Swapping side chains in a minibinder against an EfeO-type cupredoxin-like protein

The binder covered a patch of loops on the EfeO-type cupredoxin-like domain-containing protein of Phenylobacterium soli, where methionines and aromatic rings lay among acidic side chains. Every structure and binding outcome described here was computed, and none was measured.

Target sequence: MLVLGALLTVAGCGKPQPRTFTVTIADMAFGPAPADARVGDHIRFVNADMFEHTATARDGAFDLDLAPKASGEAVLSRAGQLAFYCRFHPGMTGVIAVSP

Starting binder, 93 residues: DNPNNVYFDESERRQIVGVLDMILAGAPPEHREAIARMRELGKRPDVPADDFLAHFRELIRQTTDPVTRKRLEHMLSDLERKVREKKAAAAAQ

Folding the sequences together gives this model.
Amino acid sequence: MLVLGALLTVAGCGKPQPRTFTVTIADMAFGPAPADARVGDHIRFVNADMFEHTATARDGAFDLDLAPKASGEAVLSRAGQLAFYCRFHPGMTGVIAVSP
Amino acid sequence: DNPNNVYFDESERRQIVGVLDMILAGAPPEHREAIARMRELGKRPDVPADDFLAHFRELIRQTTDPVTRKRLEHMLSDLERKVREKKAAAAAQ
Repeated sequence: MLVLGALLTVAGCGKPQPRTFTVTIADMAFGPAPADARVGDHIRFVNADMFEHTATARDGAFDLDLAPKASGEAVLSRAGQLAFYCRFHPGMTGVIAVSP
Repeated sequence: DNPNNVYFDESERRQIVGVLDMILAGAPPEHREAIARMRELGKRPDVPADDFLAHFRELIRQTTDPVTRKRLEHMLSDLERKVREKKAAAAAQ
């Protein structure tokens, strides 16, 4: 009796390709955070303001200096709520929810 | 009136007001009225940028709290860069 082996397709919890999300800084505020960011994704911060800004993680994961019209990228390396702020402007804050 | 004047546009004025609001919120009481007056000046579309900077420098000279003064000086540095850019763009046109 021959048993034909079916190709076993494992429903993967494999990682999707890392994506790059953009957060634009405009009018002294961080723009919308991505809703579906995952560990390994990149966040590109774009400074559209005429003032210098930073994108600085409270946990120390990144600290990007952003001259006017400049951009910078960071990797989301930890799951959880990632809080970030501008070192020059104390009221400029944001949060990204990062899934494993 | 100086025909070489540049002016801040609406978006630039919103950003100026935003920075001054943040500085005002963290400032000691003795500096708040002067910063608030500067913020109100920043809303006006008819103030030449060089006149705005002159008033801003006077605000800094009157500011004794070192944290507040450092924040104003950093803001002035950004404003001076922007005004230089606006003047360069105007000269190229």

Two binder helices met this patch. From helix 1, Gln15, Ile16 and Val19 rested against target Phe51, Gln15 hydrogen-bonded to the backbone of target Met50, and Arg14 formed a salt bridge with target Asp27. From helix 4, Met75, Asp78 and Leu79 also leaned on Phe51, while His74 and Asp78 hydrogen-bonded to target Glu52. Each mutant was built on the best design so far, called the template, and compared with it.

The T64K mutant was predicted to associate with the target more readily than the starting design. Binder position 64 lay in a loop, and neither threonine nor lysine made lasting contact with the target there, so the contacts did not explain the gain. Lys64 became part of the template.

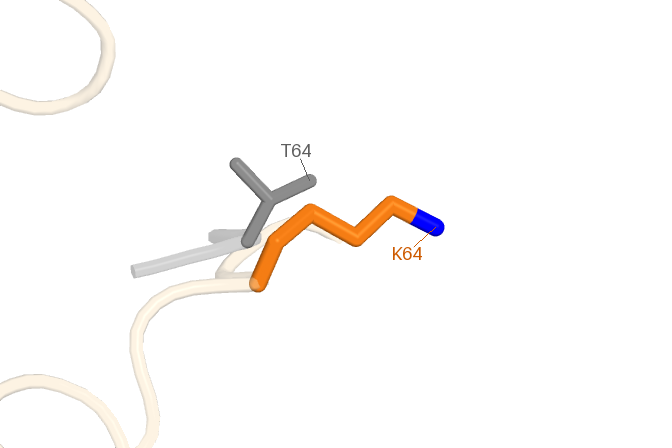
The T64K swap, with the old side chain gray and the new one orange; target residues, blue in the close-ups, are too distant to appear here. Throughout, dashed lines are the polar contacts of just the one model drawn; a bond that most other predictions lack is treated as absent in the text.

By the model's reckoning, Q15M/M22R/D78F/L79K was a far weaker binder than the template. It could not be placed reliably on the target, leaving its contacts unknown. The swaps removed the binder's hydrogen-bonding groups at 15 and 78 and put a charge where Leu79 had met target Phe51, any of which could have been costly.

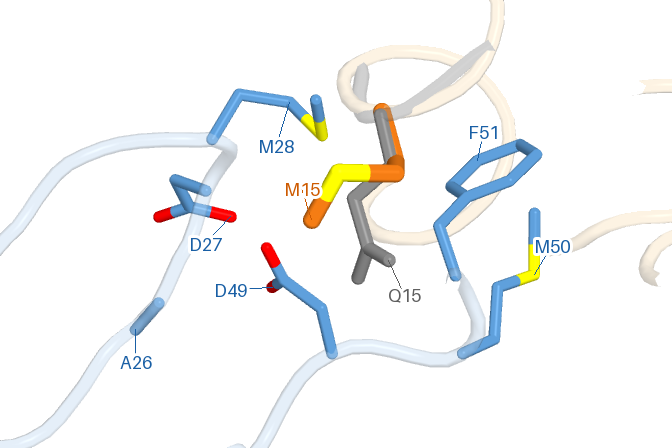
Q15M, laid onto the template's pose, near target Met28, Asp49, Met50 and Phe51.

In mutant M22Q, predicted binding was roughly preserved. Binder Met22, on helix 1, had lain against target Met28, His89 and Met92. Glutamine kept His89, left both methionines and reached target Gly91, hydrogen-bonding to its backbone. The polar bond may have compensated for the lost hydrophobic packing. The template kept methionine.

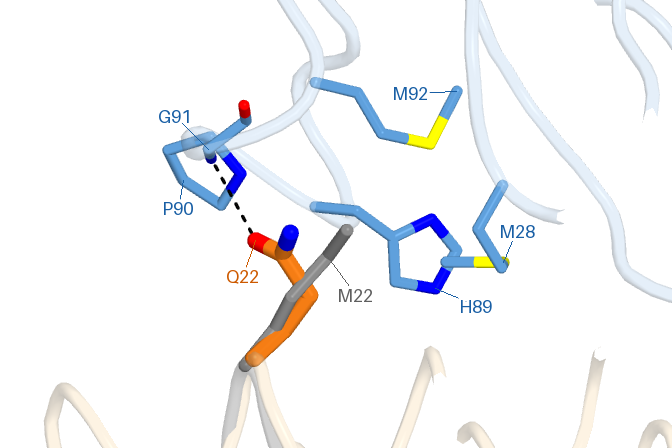
M22Q beside target Met28, His89, Gly91 and Met92.

Computed affinity after S11A/V19T/D78Y/L79V stood far below that of the template, and no dependable complex emerged. Binder Ser11 had only grazed target Asp27, but Val19, Asp78 and Leu79 had all bordered target Phe51. Changing polarity and size around that ring all at once plausibly spoiled the fit.

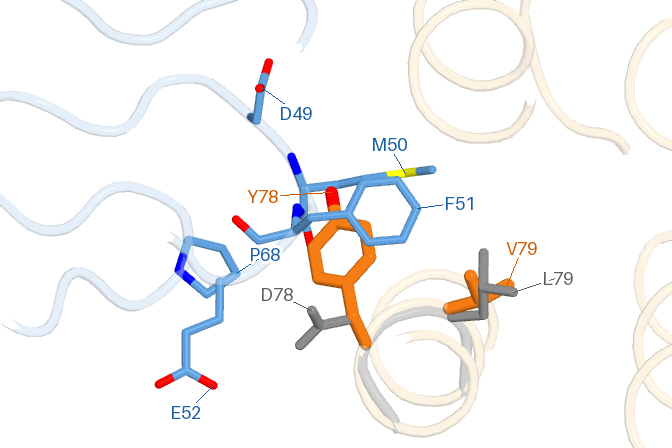
D78Y and L79V, superimposed on the template's pose, near target Met50, Phe51 and Glu52.

The G18K/M22F/A54E mutant was expected to associate more readily than the template. On binder helix 1, Gly18 had scarcely reached target Met28, whereas lysine lay along it and hydrogen-bonded to the backbone of target Asp27. Lysine suits such a spot because it has a hydrocarbon stem and a polar tip. Phe22 kept the methionine's partners and added target Gly91, while position 54, on helix 3, stayed off the interface. The helix 1 swaps were the likelier contributors, though neither was tested alone. All three were carried forward.

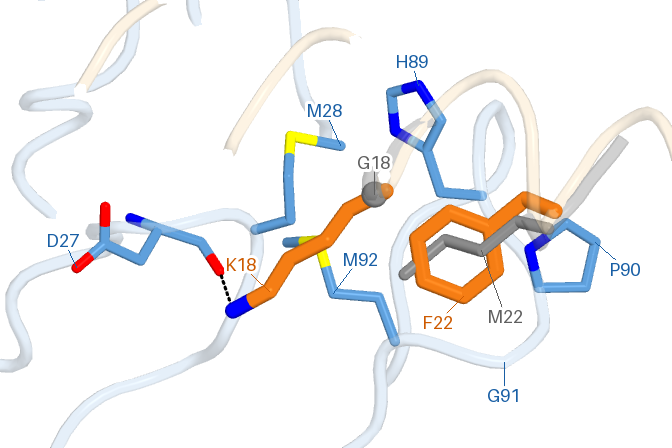
M22F and G18K with target Asp27, Met28, His89, Gly91 and Met92.

The model rated Q15Y/F22E/H74W a much weaker binder than the new template, and placed it differently. Binder Tyr15 hydrogen-bonded to the backbone of target Glu52, where glutamine had used Met50. Glu22 left the phenylalanine's site for target Met50 and a salt bridge with target Lys69, and Trp74 met target Asp27, Met28 and Phe51 in place of Glu52 and Phe88. New contacts, even a salt bridge, evidently did not make up for the arrangement that was lost.

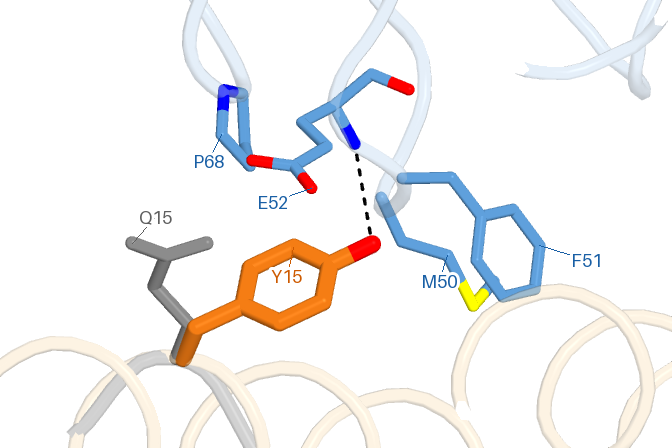
Q15Y, with the old binder laid onto the new pose, near target Phe51, Glu52 and Pro68.

With F22Y/H74Y/D78N/L79R, predicted binding was sharply diminished, and the binder's position was uncertain. The swaps altered both binder residues that had hydrogen-bonded to target Glu52 and replaced Leu79 with arginine. A charged group may have been hard to bury beside target Phe51, but its effect could not be separated from the others.

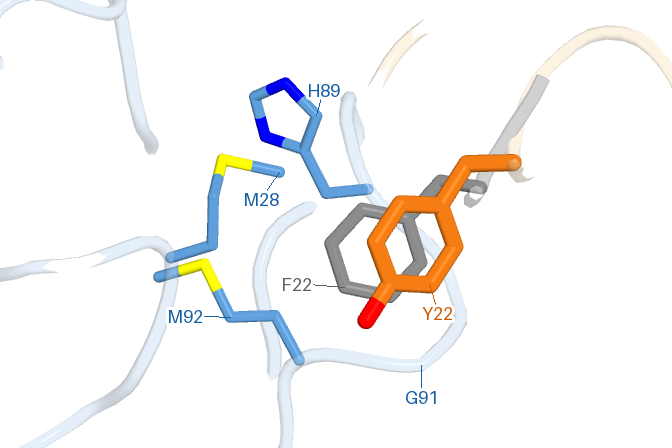
F22Y with target Met28, His89, Gly91 and Met92.

Modelled affinity after R69K stood about level with that of the template. Neither side chain at this position on binder helix 4 engaged the target steadily, and the positive charge was conserved, consistent with the lack of change. The swap was not kept.

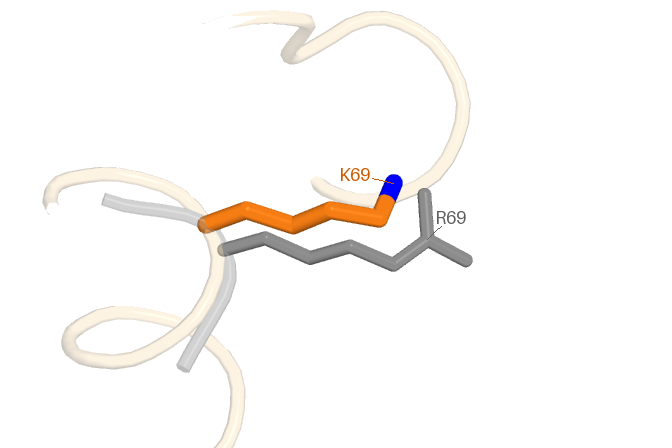
R69K on the binder, with no target residue near enough to draw.

The R14A/Q15H/D78A/K82Q mutant was predicted to associate far less readily than the template, and gave no trustworthy bound structure. Alanines could reproduce neither the salt bridge from binder Arg14 to target Asp27 nor the hydrogen bond from Asp78 to target Glu52. With Gln15 and Lys82 also replaced beside target Met50, both helices may have lost their footing.

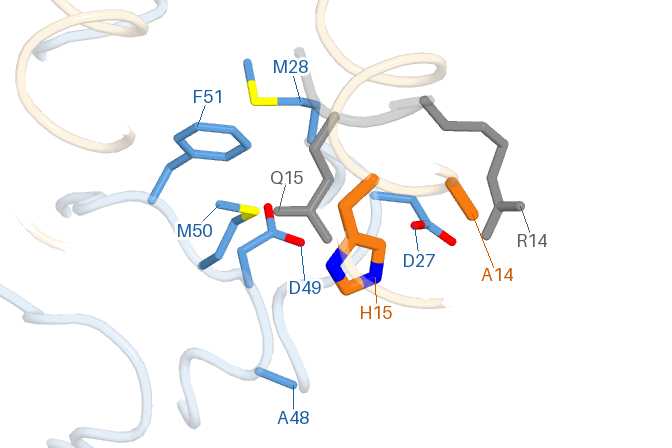
Q15H and R14A near target Asp27, Met28, Asp49, Met50 and Phe51.

In the calculations, F22L/M75L/D78E was a weaker binder than the template. Binder Leu22 retained target Met28 and Gly91 but lost His89 and Met92. Leu75 still met target Phe51, and Glu78 kept the bond to the target Glu52 backbone. Elsewhere, binder Gln15 parted from Met28, Ile16 parted from Phe51, and Lys18 touched target Asp27 without its former hydrogen bond. The losses clustered on helix 1, suggesting that it sat less snugly.

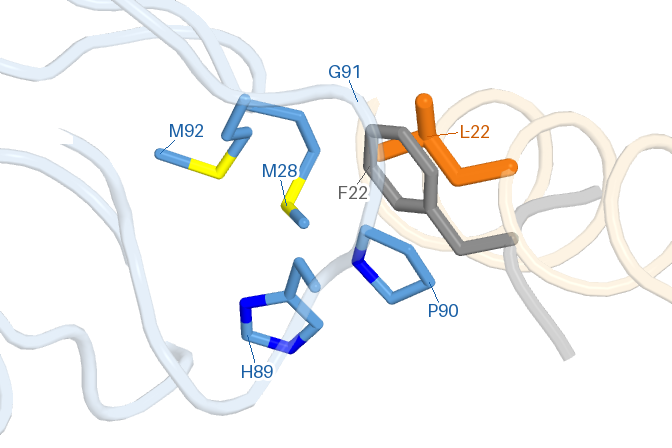
F22L beside target Met28, His89, Gly91 and Met92.

In mutant Q15R/V19I/F22Y/H74I, computed binding was greatly diminished, with no reliable placement from which to read contacts. The helix 1 swaps all enlarged side chains facing target Met28, and isoleucine could not supply the hydrogen bond from binder His74 to target Glu52. Crowding and the missing bond were both possible causes.

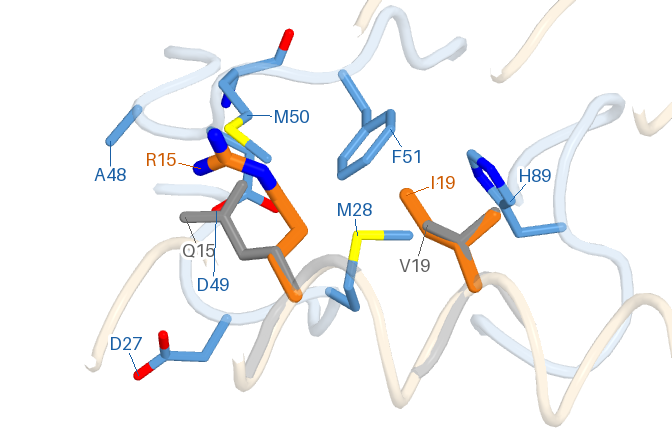
Q15R and V19I, laid onto the template's pose, near target Met28, Met50, Phe51 and His89.

Predicted affinity after K82F was about equal to the template's. On binder helix 4, lysine and phenylalanine both rested against target Met50, suggesting that a hydrocarbon stem and an aromatic ring served similarly there. The template was left unchanged.

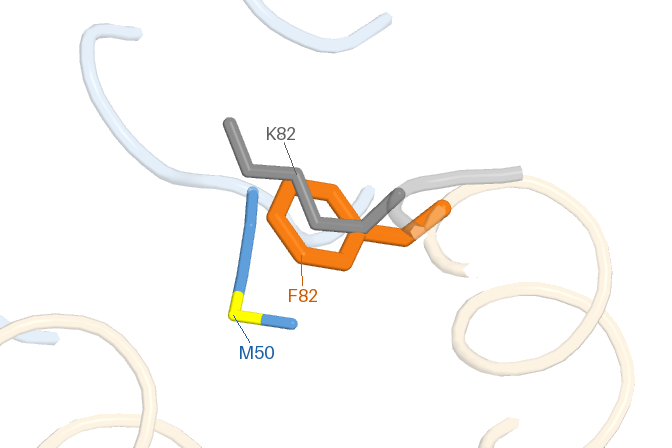
K82F next to target Met50.

The R14K/F22L/D78I/R81W mutant was expected to associate much less readily than the template. Binder Lys14 kept the charge but lost the salt bridge to target Asp27, although Ser11 gained a hydrogen bond there. Leu22 held only target His89, Ile78 met target Phe51 without bonding to Glu52, and Trp81 lost arginine's glancing contact with target Pro68. Binder Ile16, Val19 and His74 also lost packing. Removing the acid at 78 from beside Glu52 might have seemed helpful, but it also removed a hydrogen bond.

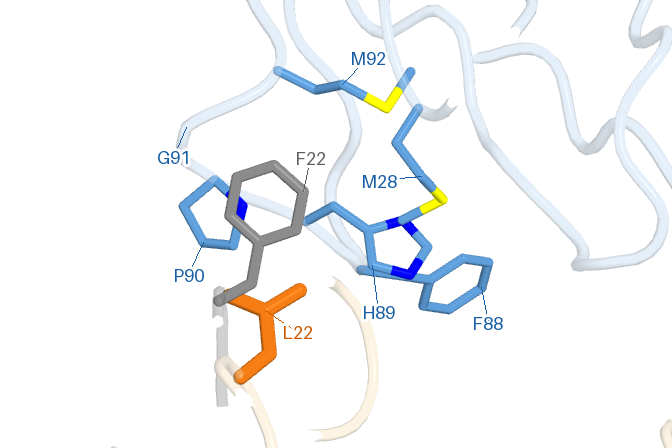
F22L among target Met28, Phe88, His89, Gly91 and Met92.

By the model's estimate, E12Q/K18I/F22A was a far weaker binder than the template, and its bound position was unresolved. Binder Glu12 had touched target Met50. Isoleucine at 18 lacked a polar tip to offer target Asp27, and alanine at 22 was probably too short to span target Met28, His89 and Met92.

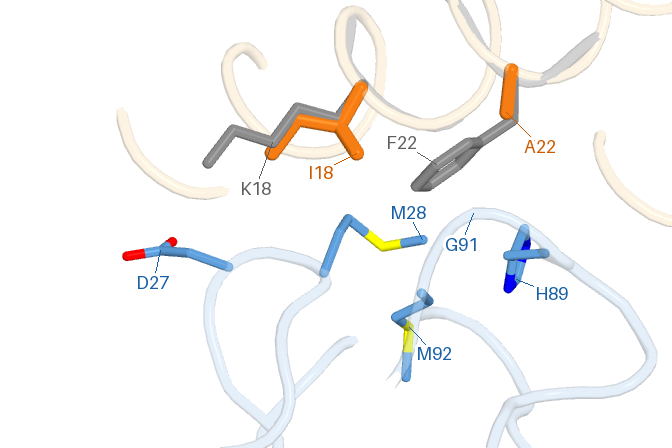
F22A and K18I, superimposed on the template's pose, near target Asp27, Met28, His89 and Met92.

With S11T/E12Y/F22V/K82R, modelled binding fell steeply. Binder Thr11 reached target Met50 and Tyr12 added target Phe51, but Arg82 only brushed Met50, and Val22 exchanged target Gly91 and Met92 for Pro90. Unchanged binder residues were affected too: Arg14 lost its salt bridge, Gln15 left target Met28 and Ile16 left Met50. The added packing may have come at its neighbours' expense.

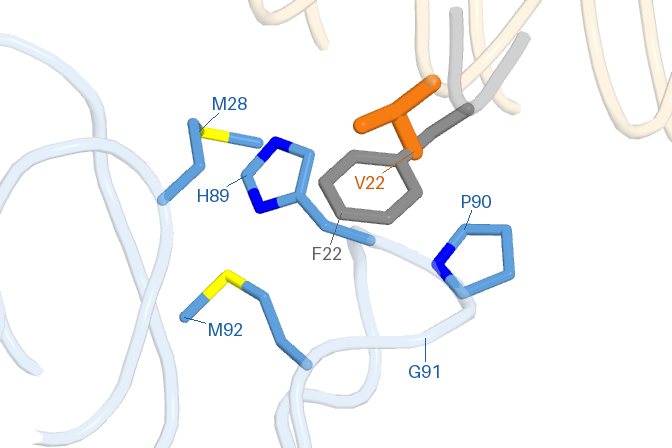
F22V with target Met28, His89, Pro90, Gly91 and Met92.

Computed affinity after I16Y/V19I/D78N stood far below that of the template. Binder Tyr16 kept target Phe51 but lost Met50, Ile19 had the same partners as valine, and Asn78 preserved the backbone bond to target Glu52 without the neighbouring like charge. These modest contact changes did not account for so large a drop, though extra bulk beside Phe51 may have contributed.

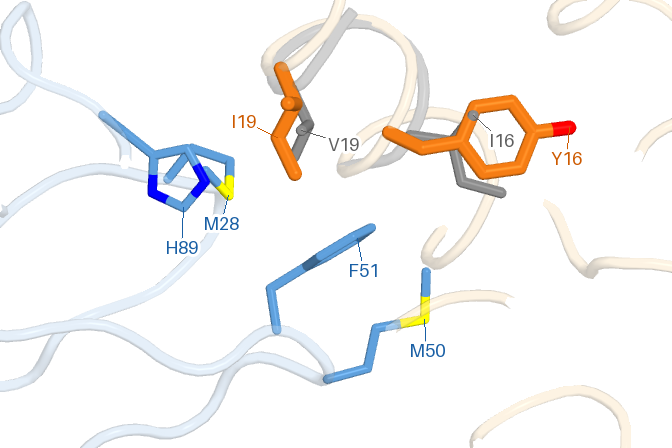
V19I and I16Y near target Met28, Met50, Phe51 and His89.

The V19A/R81Q/K82F/K86E mutant was predicted to associate more readily than the template. Binder Ala19 kept target Phe51 while giving up Met28 and His89. Phe82 lay against target Met50, which gained binder Phe8 as a partner and lost Ile16. Neither Gln81 nor Glu86 held the target steadily. Because K82F alone had been neutral, the gain presumably needed at least one other swap; perhaps the smaller residue at 19 let the helices settle differently. All four were kept.

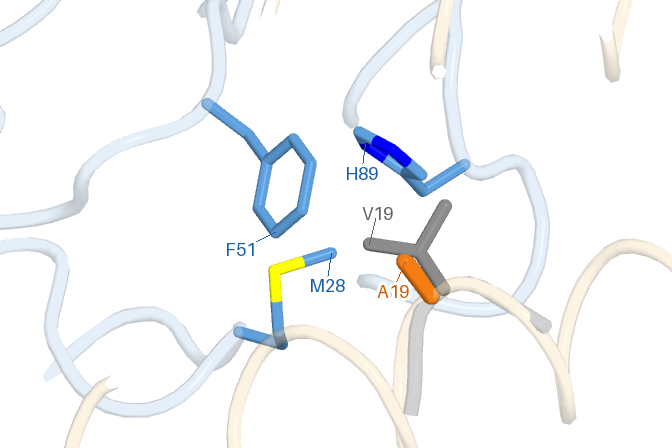
V19A beside target Met28, Phe51 and His89.

The best design overall therefore carried G18K/V19A/M22F/A54E/T64K/R81Q/K82F/K86E. Its predicted binding was far better than the starting design's, and its interface was modelled with confidence.

Final sequence: DNPNNVYFDESERRQIVKALDFILAGAPPEHREAIARMRELGKRPDVPADDFLEHFRELIRQTKDPVTRKRLEHMLSDLEQFVREEKAAAAAQ

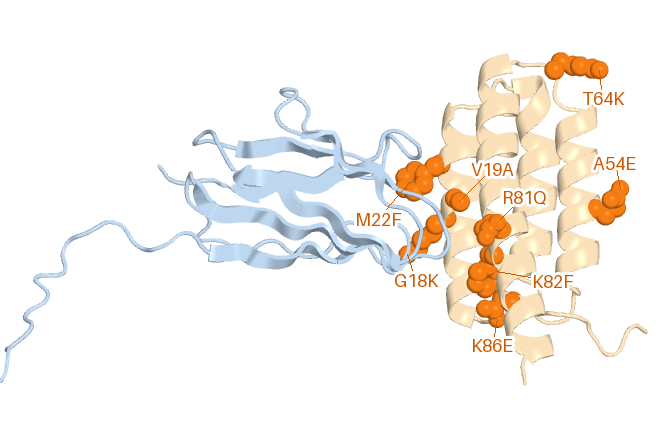
The whole final complex, with the target pale blue, the binder pale orange and the side chains that differ from the start as orange spheres.

Taken together, the predictions favored a binder that surrounded target Phe51 with nonpolar side chains, here Ile16, Ala19, Met75 and Leu79, and covered target Met50 with Phe8, Glu12 and either lysine or phenylalanine at 82. Beside target Met28 and His89 they favored Lys18 together with Phe22, although glutamine had matched methionine at 22. The preferred polar contacts were Arg14 to target Asp27, Lys18 and Gln15 to the target backbone, and His74 and Asp78 to target Glu52.

The predictions disfavored combinations that put a positive charge at binder position 79, added bulk at 16 or 19, or replaced Phe22. Every mutant that changed Gln15, His74 or Asp78 also fared worse, despite the like charges of Asp78 and target Glu52. Those swaps always came in groups, so they marked positions to treat cautiously without showing that any single residue was indispensable.